Researcher: The target is 2'-deoxynucleoside 5'-phosphate N-hydrolase 1 from Acidobacteriota, possibly a single domain of it: MRVYLACAMTNPHRDTTAVEEVLRALTASGHEVLTPHVVGEVEQASDHLLSDRELAQRDLAWLSQADCLVAEVSTPSHGVGIEVMAAVSVGKPVLAMAREEVRVSRLLAGLPGLTLARYSSPTQAVALVRAFLESIGGKA

The starting design is a 68-residue minibinder: NSDEEDREEFEREVRRLERAAEGLPEEDREEVREFIKYMRKYGGDPELRRFFLPAIKILIKQVKKLVQ

Predicted starting complex, target first:
């Protein structure tokens, strides 16, 4: 399955552990993650060559190819929020996941076709994503 | 000129979103303003504008639901 994995990229102190574990688990299960640069320094190396407009166009192209969107929304990001709303608007399945203790935007919560779920550990985040993909794809 | 028509629709829908958001608590209004700022930053690009327009319409519906 082609998965668009979205998370906030502007806070260098954010905890990326859950997103990294999800990326590893999806890749190990044979899914294609369209946004592998979302964590780590890989993003910086490839993104050097592109303007902000070109990066946005690339992300939209990846989103249009995706079967679903998985968004980590614990850290506010208007880019992630826009990607979530756009995916919802074209009927793509969306999982929004957040750490248990953080407030999630009311503008996102309750969007039609969006599943909002909470996690307290990276292991639980992986389990949420696997359950989500199973519910939409019937993975064999 | 379909680009000019799309730009006009984008701005019209942004103004609709601004009006709908007036009924929200301040926190949520500020969040809507931040989404608008983001979309305007890239709204000169026809492809991005085409992508944003459905998102704005979904956001208007969500905002109206929250105001009720």
């Amino acid at each position: 399955m082609r998965v668009y994995l979205a998370c906030a990229m502007t806070n260098p102190h954010r905890d990326t552990t859950a997103v990294e574990e999800v990326l590893r688990a999806l890749t190990a299960s044979g899914h294609e993650v369209l946004t592998p640069h979302v964590v780590g320094e890989v993003e910086q190396a490839s993104d050097h060559l592109l303007s902000d407009r070109e990066l946005a166009q690339r992300d939209l192209a990846w989103l249009s190819q995706a079967d679903c969107l998985v968004a980590e929304v614990s850290t506010p990001s208007h880019g992630v929020g826009i990607e979530v709303m756009a995916a919802v608007s074209v009927g793509k399945p969306v999982l929004a996941m957040a750490r248990e203790e953080v407030r999630v935007s009311r503008l996102l919560a309750g969007l039609p076709g969006l599943t909002l779920a909470r996690y307290s550990s990276p292991t639980q985040a992986v389990a949420l994503v696997r359950a989500f993909l199973e519910s939409i794809g019937g993975k064999a | 000129n379909s680009d000019e028509e799309d730009r006009e629709e984008f701005e019209r829908e942004v103004r609709r979103l601004e009006r709908a958001a007036e009924g929200l608590p301040e926190e949520d209004r500020e969040e809507v303003r931040e989404f608008i700022k983001y979309m305007r930053k890239y709204g000169g690009d026809p492809e991005l504008r085409r992508f944003f327009l459905p998102a704005i319409k979904i956001l208007i519906k969500q905002v109206k639901k929250l105001v009720q």

Where do they meet?

Modeller: The binder's second and third helices lie across target helices carrying D52 to L60 and H78 to S89, and reach a target loop from R103 to L111. The site has a hydrophobic middle, around I82, M85 and L107, with charged residues at its edges. All structures and outcomes here are computed, with no experimental measurements behind them. Each mutant is compared with the reference, meaning the best design so far.

Researcher: With A55Y, in the binder's third helix, does it become less sticky toward the target?

Modeller: Yes, far less sticky, by prediction. Alanine rests against target M85, whereas the tyrosine mutant cannot be placed on the target with confidence. The ring may be too bulky, but there are no reliable contacts to check that against.

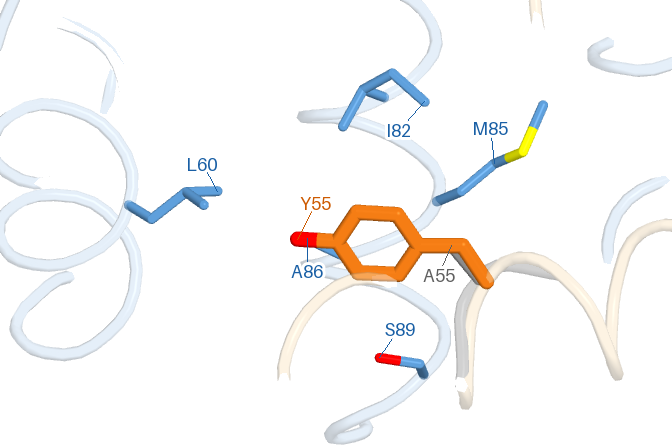
Binder change A55Y, with the old side chain gray, the new one orange, and target L60, I82, M85, A86 and S89 blue. Here and below, any dashes link polar atoms that lie close in one sampled model; the discussion ignores those that don't recur across predictions.

Researcher: Give me a call on F35E, in the second helix: keep, cut, or indifferent?

Modeller: Cut; predicted binding worsens. Phenylalanine spans target H78, G81, I82, M85 and L107, while glutamate reaches only H78. A charged group is probably a poor substitute for a ring covering this largely nonpolar patch.

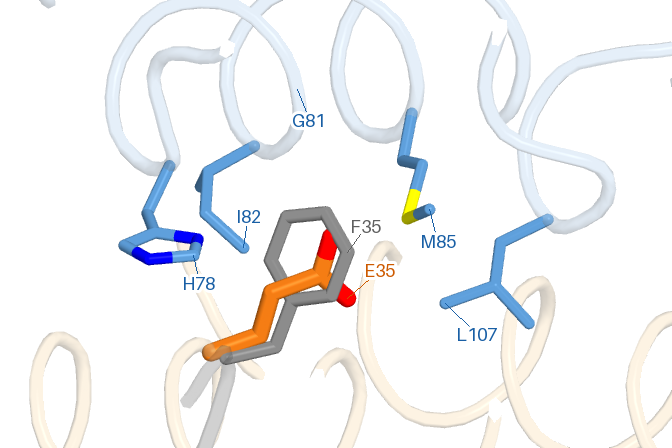
F35E beside target H78, G81, I82, M85 and L107.

Researcher: Is the A55V mutant worth pursuing for binding?

Modeller: Yes, it is predicted to bind better, and it becomes the reference. Valine keeps alanine's contact with target M85 and adds I82 and A86, apparently filling a small hydrophobic space. Binder I58 also gains contact with target M85, although binder Q62 loses its hydrogen bond to the backbone of target A109.

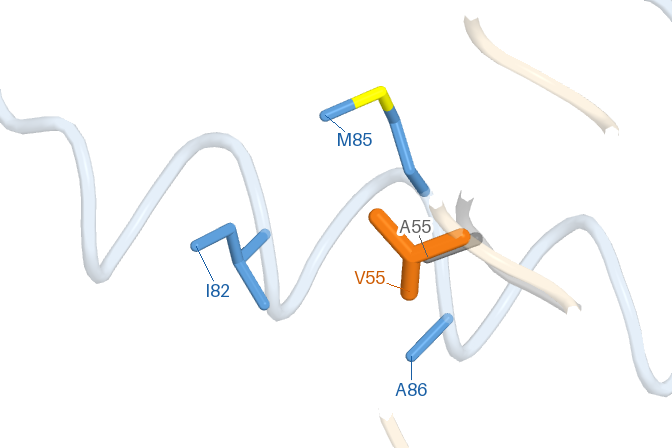
A55V among target I82, M85 and A86.

Researcher: Rate K41R, in the second helix, as a change to binding.

Modeller: Neutral, most likely, according to the prediction. The reference's lysine forms a salt bridge with target D52, while arginine finds no lasting contact. That bridge seems to contribute little, and lysine stays.

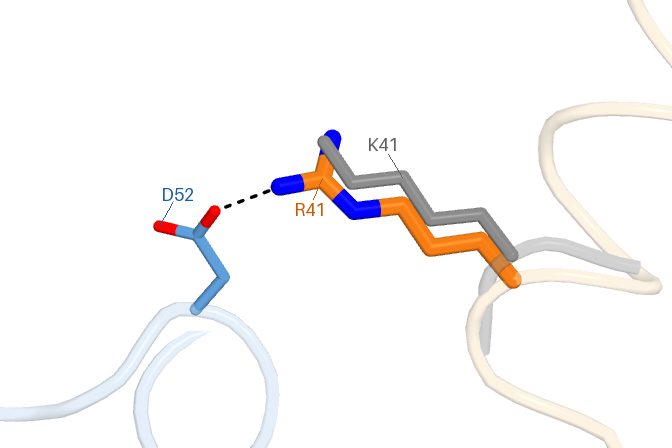
K41R near target D52.

Researcher: Does E34G, also in the second helix, make the binder less sticky?

Modeller: No, it is predicted to be stickier, so G34 joins V55 in the reference. Glutamate lies against target H78, which glycine only grazes. The contacts don't explain the gain, and glycine usually destabilizes helices. Possibly the glutamate sits awkwardly there.

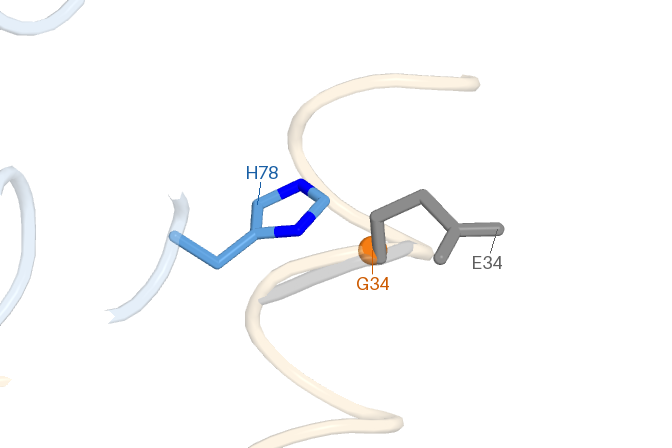
E34G next to target H78.

Researcher: Keep, cut, or indifferent on Y42N, further along that helix?

Modeller: Indifferent; computed binding is flat, and the reference stands. Tyrosine leans on target D52, while the shorter asparagine has no consistent partner. This edge contact looks dispensable.

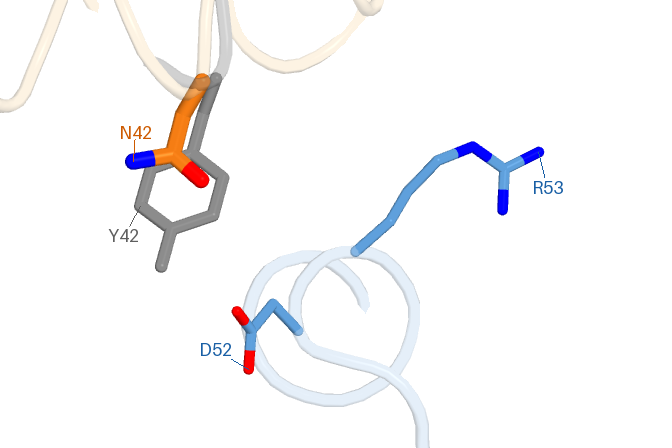
Y42N with target D52 and R53.

Researcher: Is V55F worth pursuing?

Modeller: No, it is predicted to bind far worse. Phenylalanine touches target I82, M85 and A86, just as valine does. Elsewhere, binder F51 loses target L63 and binder I58 loses target V88, while binder E27 and E31 gain packing against target R103 and S105, respectively. Taken with the tyrosine result, this suggests that an aromatic ring here wedges the third helix out of position, whereas valine fits.

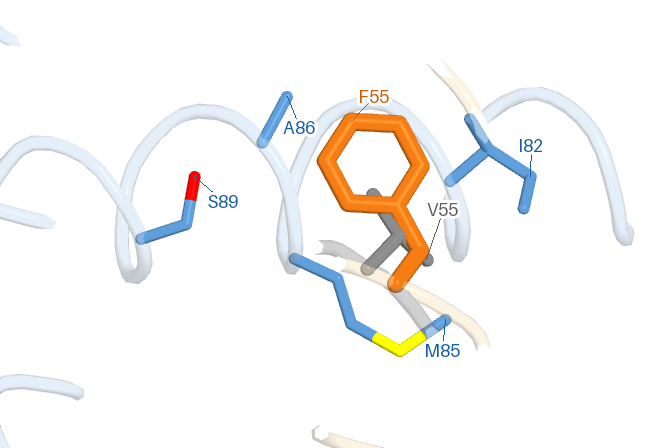
V55F among target I82, M85, A86 and S89.

Researcher: How do you rate L66E, near the end of the third helix?

Modeller: Probably neutral for predicted binding, so leucine stays. It contacts target R106 and L107, and glutamate retains only R106. Binder V32 and F35 also lose target L107, while binder Q62 moves its hydrogen bond from the backbone of target L107 to that of G110. The interface appears to tolerate this rearrangement.

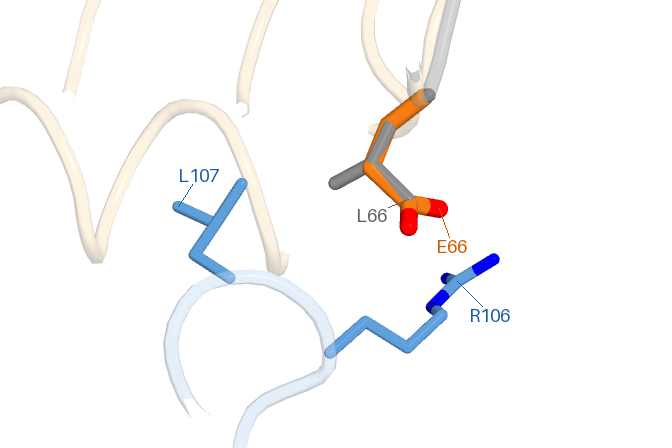
L66E beside target R106 and L107.

Researcher: With E31K, in the second helix, is the binder less sticky?

Modeller: Yes, it is expected to be less sticky. Glutamate hydrogen-bonds to target S105 and rests on L107, whereas lysine merely brushes those residues and H78. Losing the hydrogen bond probably hurts, and a positive charge may be unwelcome near a target loop bearing R103 and R106.

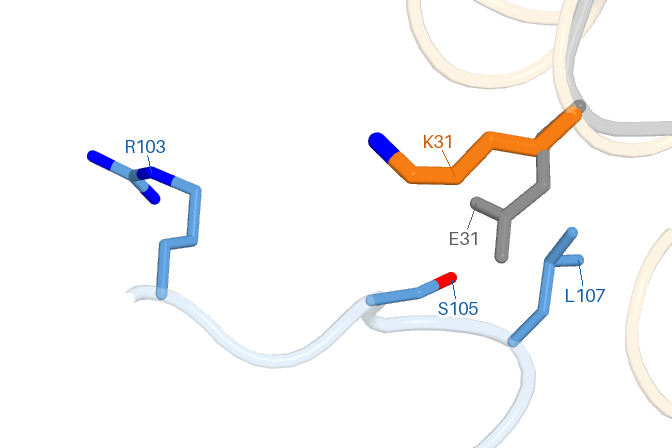
E31K with target R103, S105 and L107.

Researcher: What is your call on E47T, early in the third helix?

Modeller: Indifferent; modelled binding holds level, and the change is not carried forward. Glutamate only skims target Q57 and threonine makes no steady contact, so there is apparently little to lose.

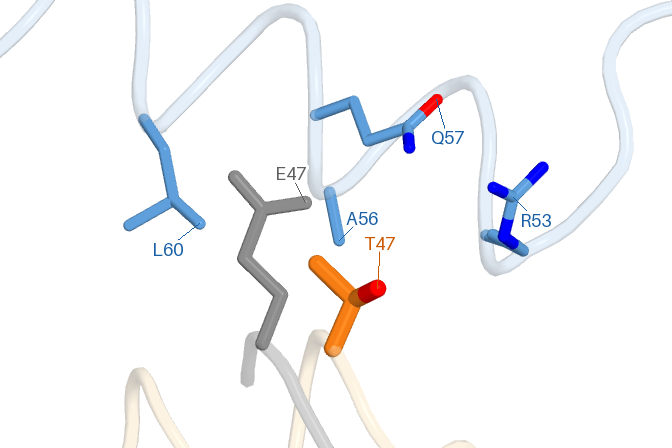
E47T near target R53, A56, Q57 and L60.

Researcher: Is a mutant combining F35V and Y38Q in the second helix with F51L in the third worth pursuing?

Modeller: No, its predicted binding is far worse. Valine gives up the broad coverage of binder F35 and only grazes target H78 and I82. Glutamine at 38 keeps target I82 but loses H78 and G79. Leucine at 51 keeps target L60 but loses L63 and A86. Neighbouring contacts shift too, with binder V55 losing target I82 and binder F52 gaining target L60. Removing so much aromatic surface plausibly leaves the centre underpacked, but no single change can be blamed.

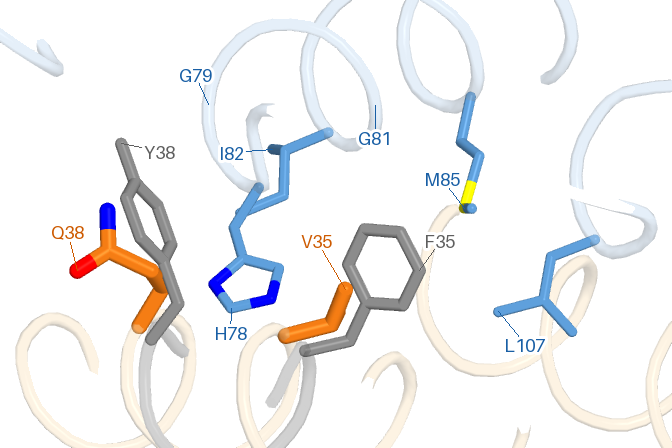
F35V and Y38Q with target H78, G79, G81, I82, M85 and L107.

Researcher: Rate D28E, early in the second helix.

Modeller: Most likely neutral, going by the prediction. Aspartate and glutamate both form a salt bridge with target R106, whose flexible side chain presumably accommodates either length. The reference keeps aspartate.

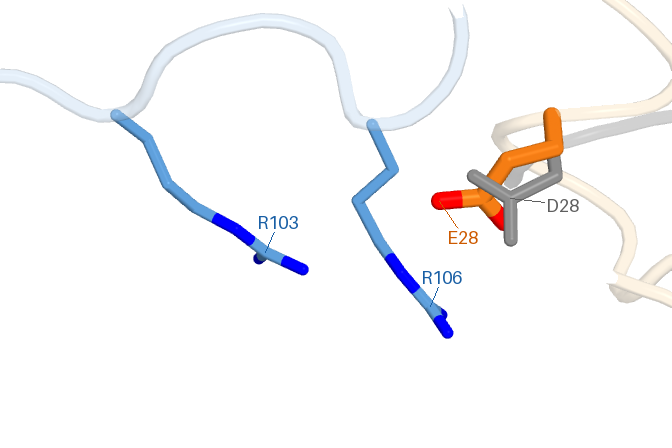
D28E beside target R103 and R106.

Researcher: Do D28N, G34I and D45A together make the binder less sticky?

Modeller: Yes, far less sticky in the prediction. Uncharged asparagine at 28 loses the salt bridge to target R106. Isoleucine at 34 presses on target H78, which glycine hardly reaches. Alanine at 45, in the loop between the binder's second and third helices, still touches target R53 but loses aspartate's hydrogen bond to Q57. Binder Q62 gains contacts along the target loop, while binder I58 loses target V88. The lost polar interactions or the added bulk could be responsible, and this mutant cannot separate them.

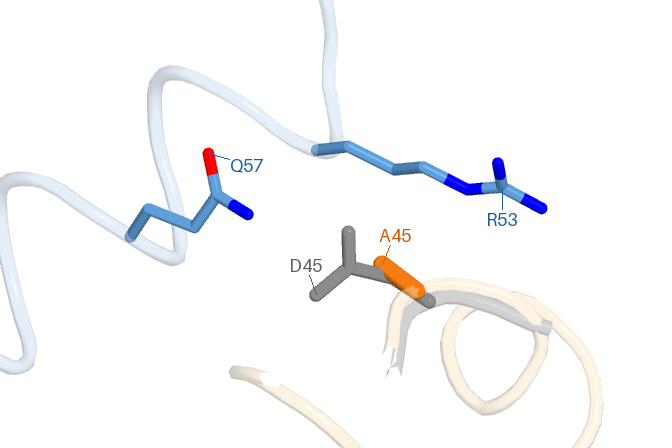
D45A with target R53 and Q57.

Researcher: Give me a call on K41R, now that the reference carries G34.

Modeller: Indifferent; predicted binding is flat again, and lysine stays. This time lysine scarcely reaches target D52 and arginine makes the salt bridge. Neither losing nor gaining that bridge moves the outcome, as might be expected of a charge pair exposed to water.

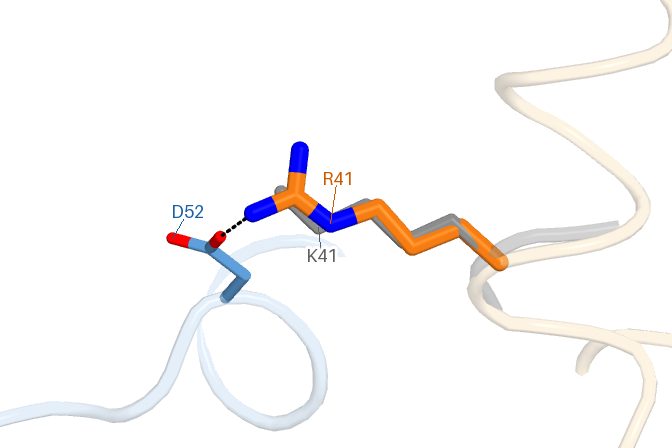
K41R alongside target D52.

Researcher: Is I58V, in the third helix, worth pursuing?

Modeller: Yes, it is modelled to bind better, and V58 enters the reference. Isoleucine contacts target M85, V88 and S89, and valine keeps M85 and S89. Meanwhile, binder Q62 trades its hydrogen bond to the backbone of target L107 for bonds to the backbone of R106 and A109, and settles against L107. Trimming a methyl group may let the helix sit better against that loop.

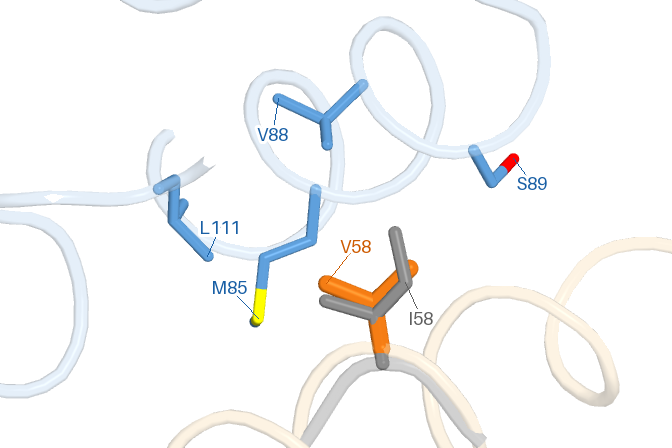
I58V among target M85, V88, S89 and L111.

Researcher: How does D28E rate against this new reference?

Modeller: Most likely neutral for computed binding, so aspartate remains. Either acid lies against target R106 and forms the salt bridge, which again suggests that the extra length matters little.

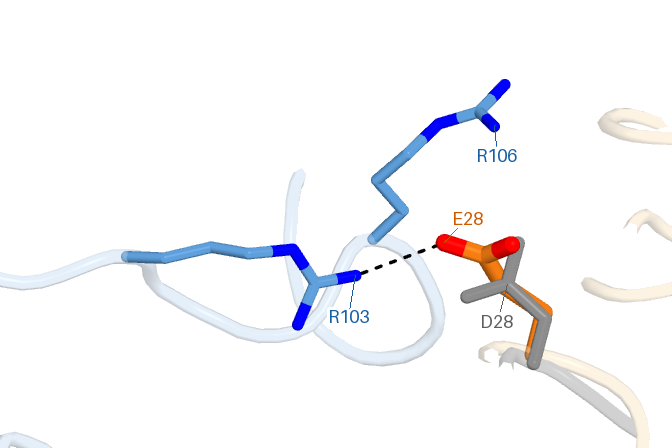
D28E near target R103 and R106.

Researcher: With F35Y, Y42L and F51I together, does the binder become less sticky?

Modeller: No, it is predicted to become stickier, and all three changes pass into the reference. Tyrosine at 35 preserves the ring's contacts with target H78, G81, I82, M85 and L107. Leucine at 42 keeps target D52 and adds R53. Isoleucine at 51 holds target L60 but gives up L63 and A86. Binder L48 also shifts from target L60 to R53, and binder V58 picks up target V88. The gain belongs to the combination, though it does show that a ring at 51 can be spared in this setting.

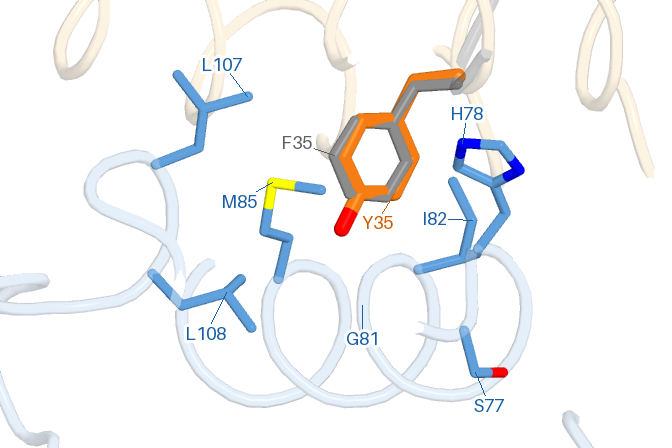
F35Y with target S77, H78, G81, I82, M85, L107 and L108.

Researcher: Keep, cut, or indifferent on V58W?

Modeller: Cut; predicted binding worsens greatly. Tryptophan retains target M85 but leaves V88 and S89 for L107, L111 and P112, and binder Q62 loses its hydrogen bond to the backbone of target A109. The large ring probably crowds the target loop, consistent with valine also outdoing isoleucine here.

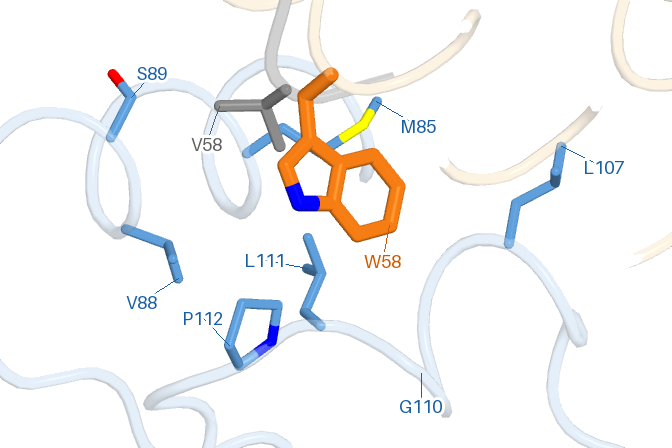
V58W among target M85, V88, S89, L107, G110, L111 and P112.

Researcher: Is N1S, at the binder's amino terminus, worth pursuing?

Modeller: Not for binding; the prediction is essentially unchanged, and the reference stands. Neither asparagine nor serine makes a persistent contact with the target.

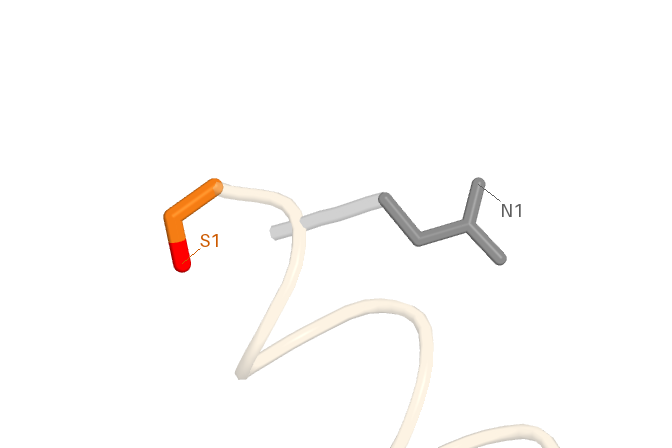
N1S, with the old binder laid onto the new pose and no target residue close enough to draw.

Researcher: Which design comes out best overall?

Modeller: The one carrying E34G, F35Y, Y42L, F51I, A55V and I58V. It is predicted to bind far better than the starting design, with a confidently modelled interface. Its sequence is: NSDEEDREEFEREVRRLERAAEGLPEEDREEVRGYIKYMRKLGGDPELRRIFLPVIKVLIKQVKKLVQ

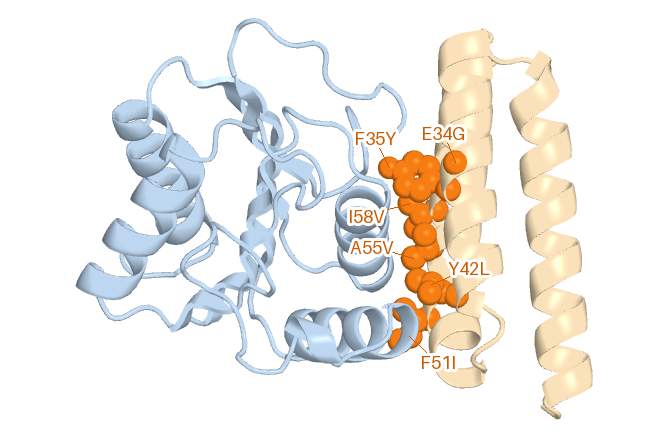
The whole final complex, with the target pale blue, the binder pale orange, and side chains that differ from the start as orange spheres.

Researcher: So what does this target want from a binder?

Modeller: The predictions favor a hydrophobic centre with carefully sized side chains. Binder position 35 suits an aromatic ring, phenylalanine or tyrosine, spread over target H78, I82, M85 and L107. Binder Y38 packs alongside, although its contribution is never isolated. At binder positions 55 and 58, facing the target helix around M85, valine does best among the residues tried: a step up in size from alanine at 55, and a step down from isoleucine at 58. At binder position 34, glycine is favored over glutamate.

Around that centre, the favored designs keep acidic residues facing the target's basic loop, with binder E31 at target S105 and either acid at binder position 28 paired with target R106. They also retain hydrogen bonds from binder D45 to target Q57 and from binder Q62 to the target loop's backbone. Of these polar positions, only 31 has a single change showing a cost. Binder positions 1, 41, 42, 47 and 66 tolerate the single changes tried, and leucine at 42 with isoleucine at 51 is supported only in combination with Y35.

The predictions argue against aromatic bulk at binder positions 55 and 58, glutamate at 35, a charge reversal at 31, and stripping the rings from 35, 38 and 51 together.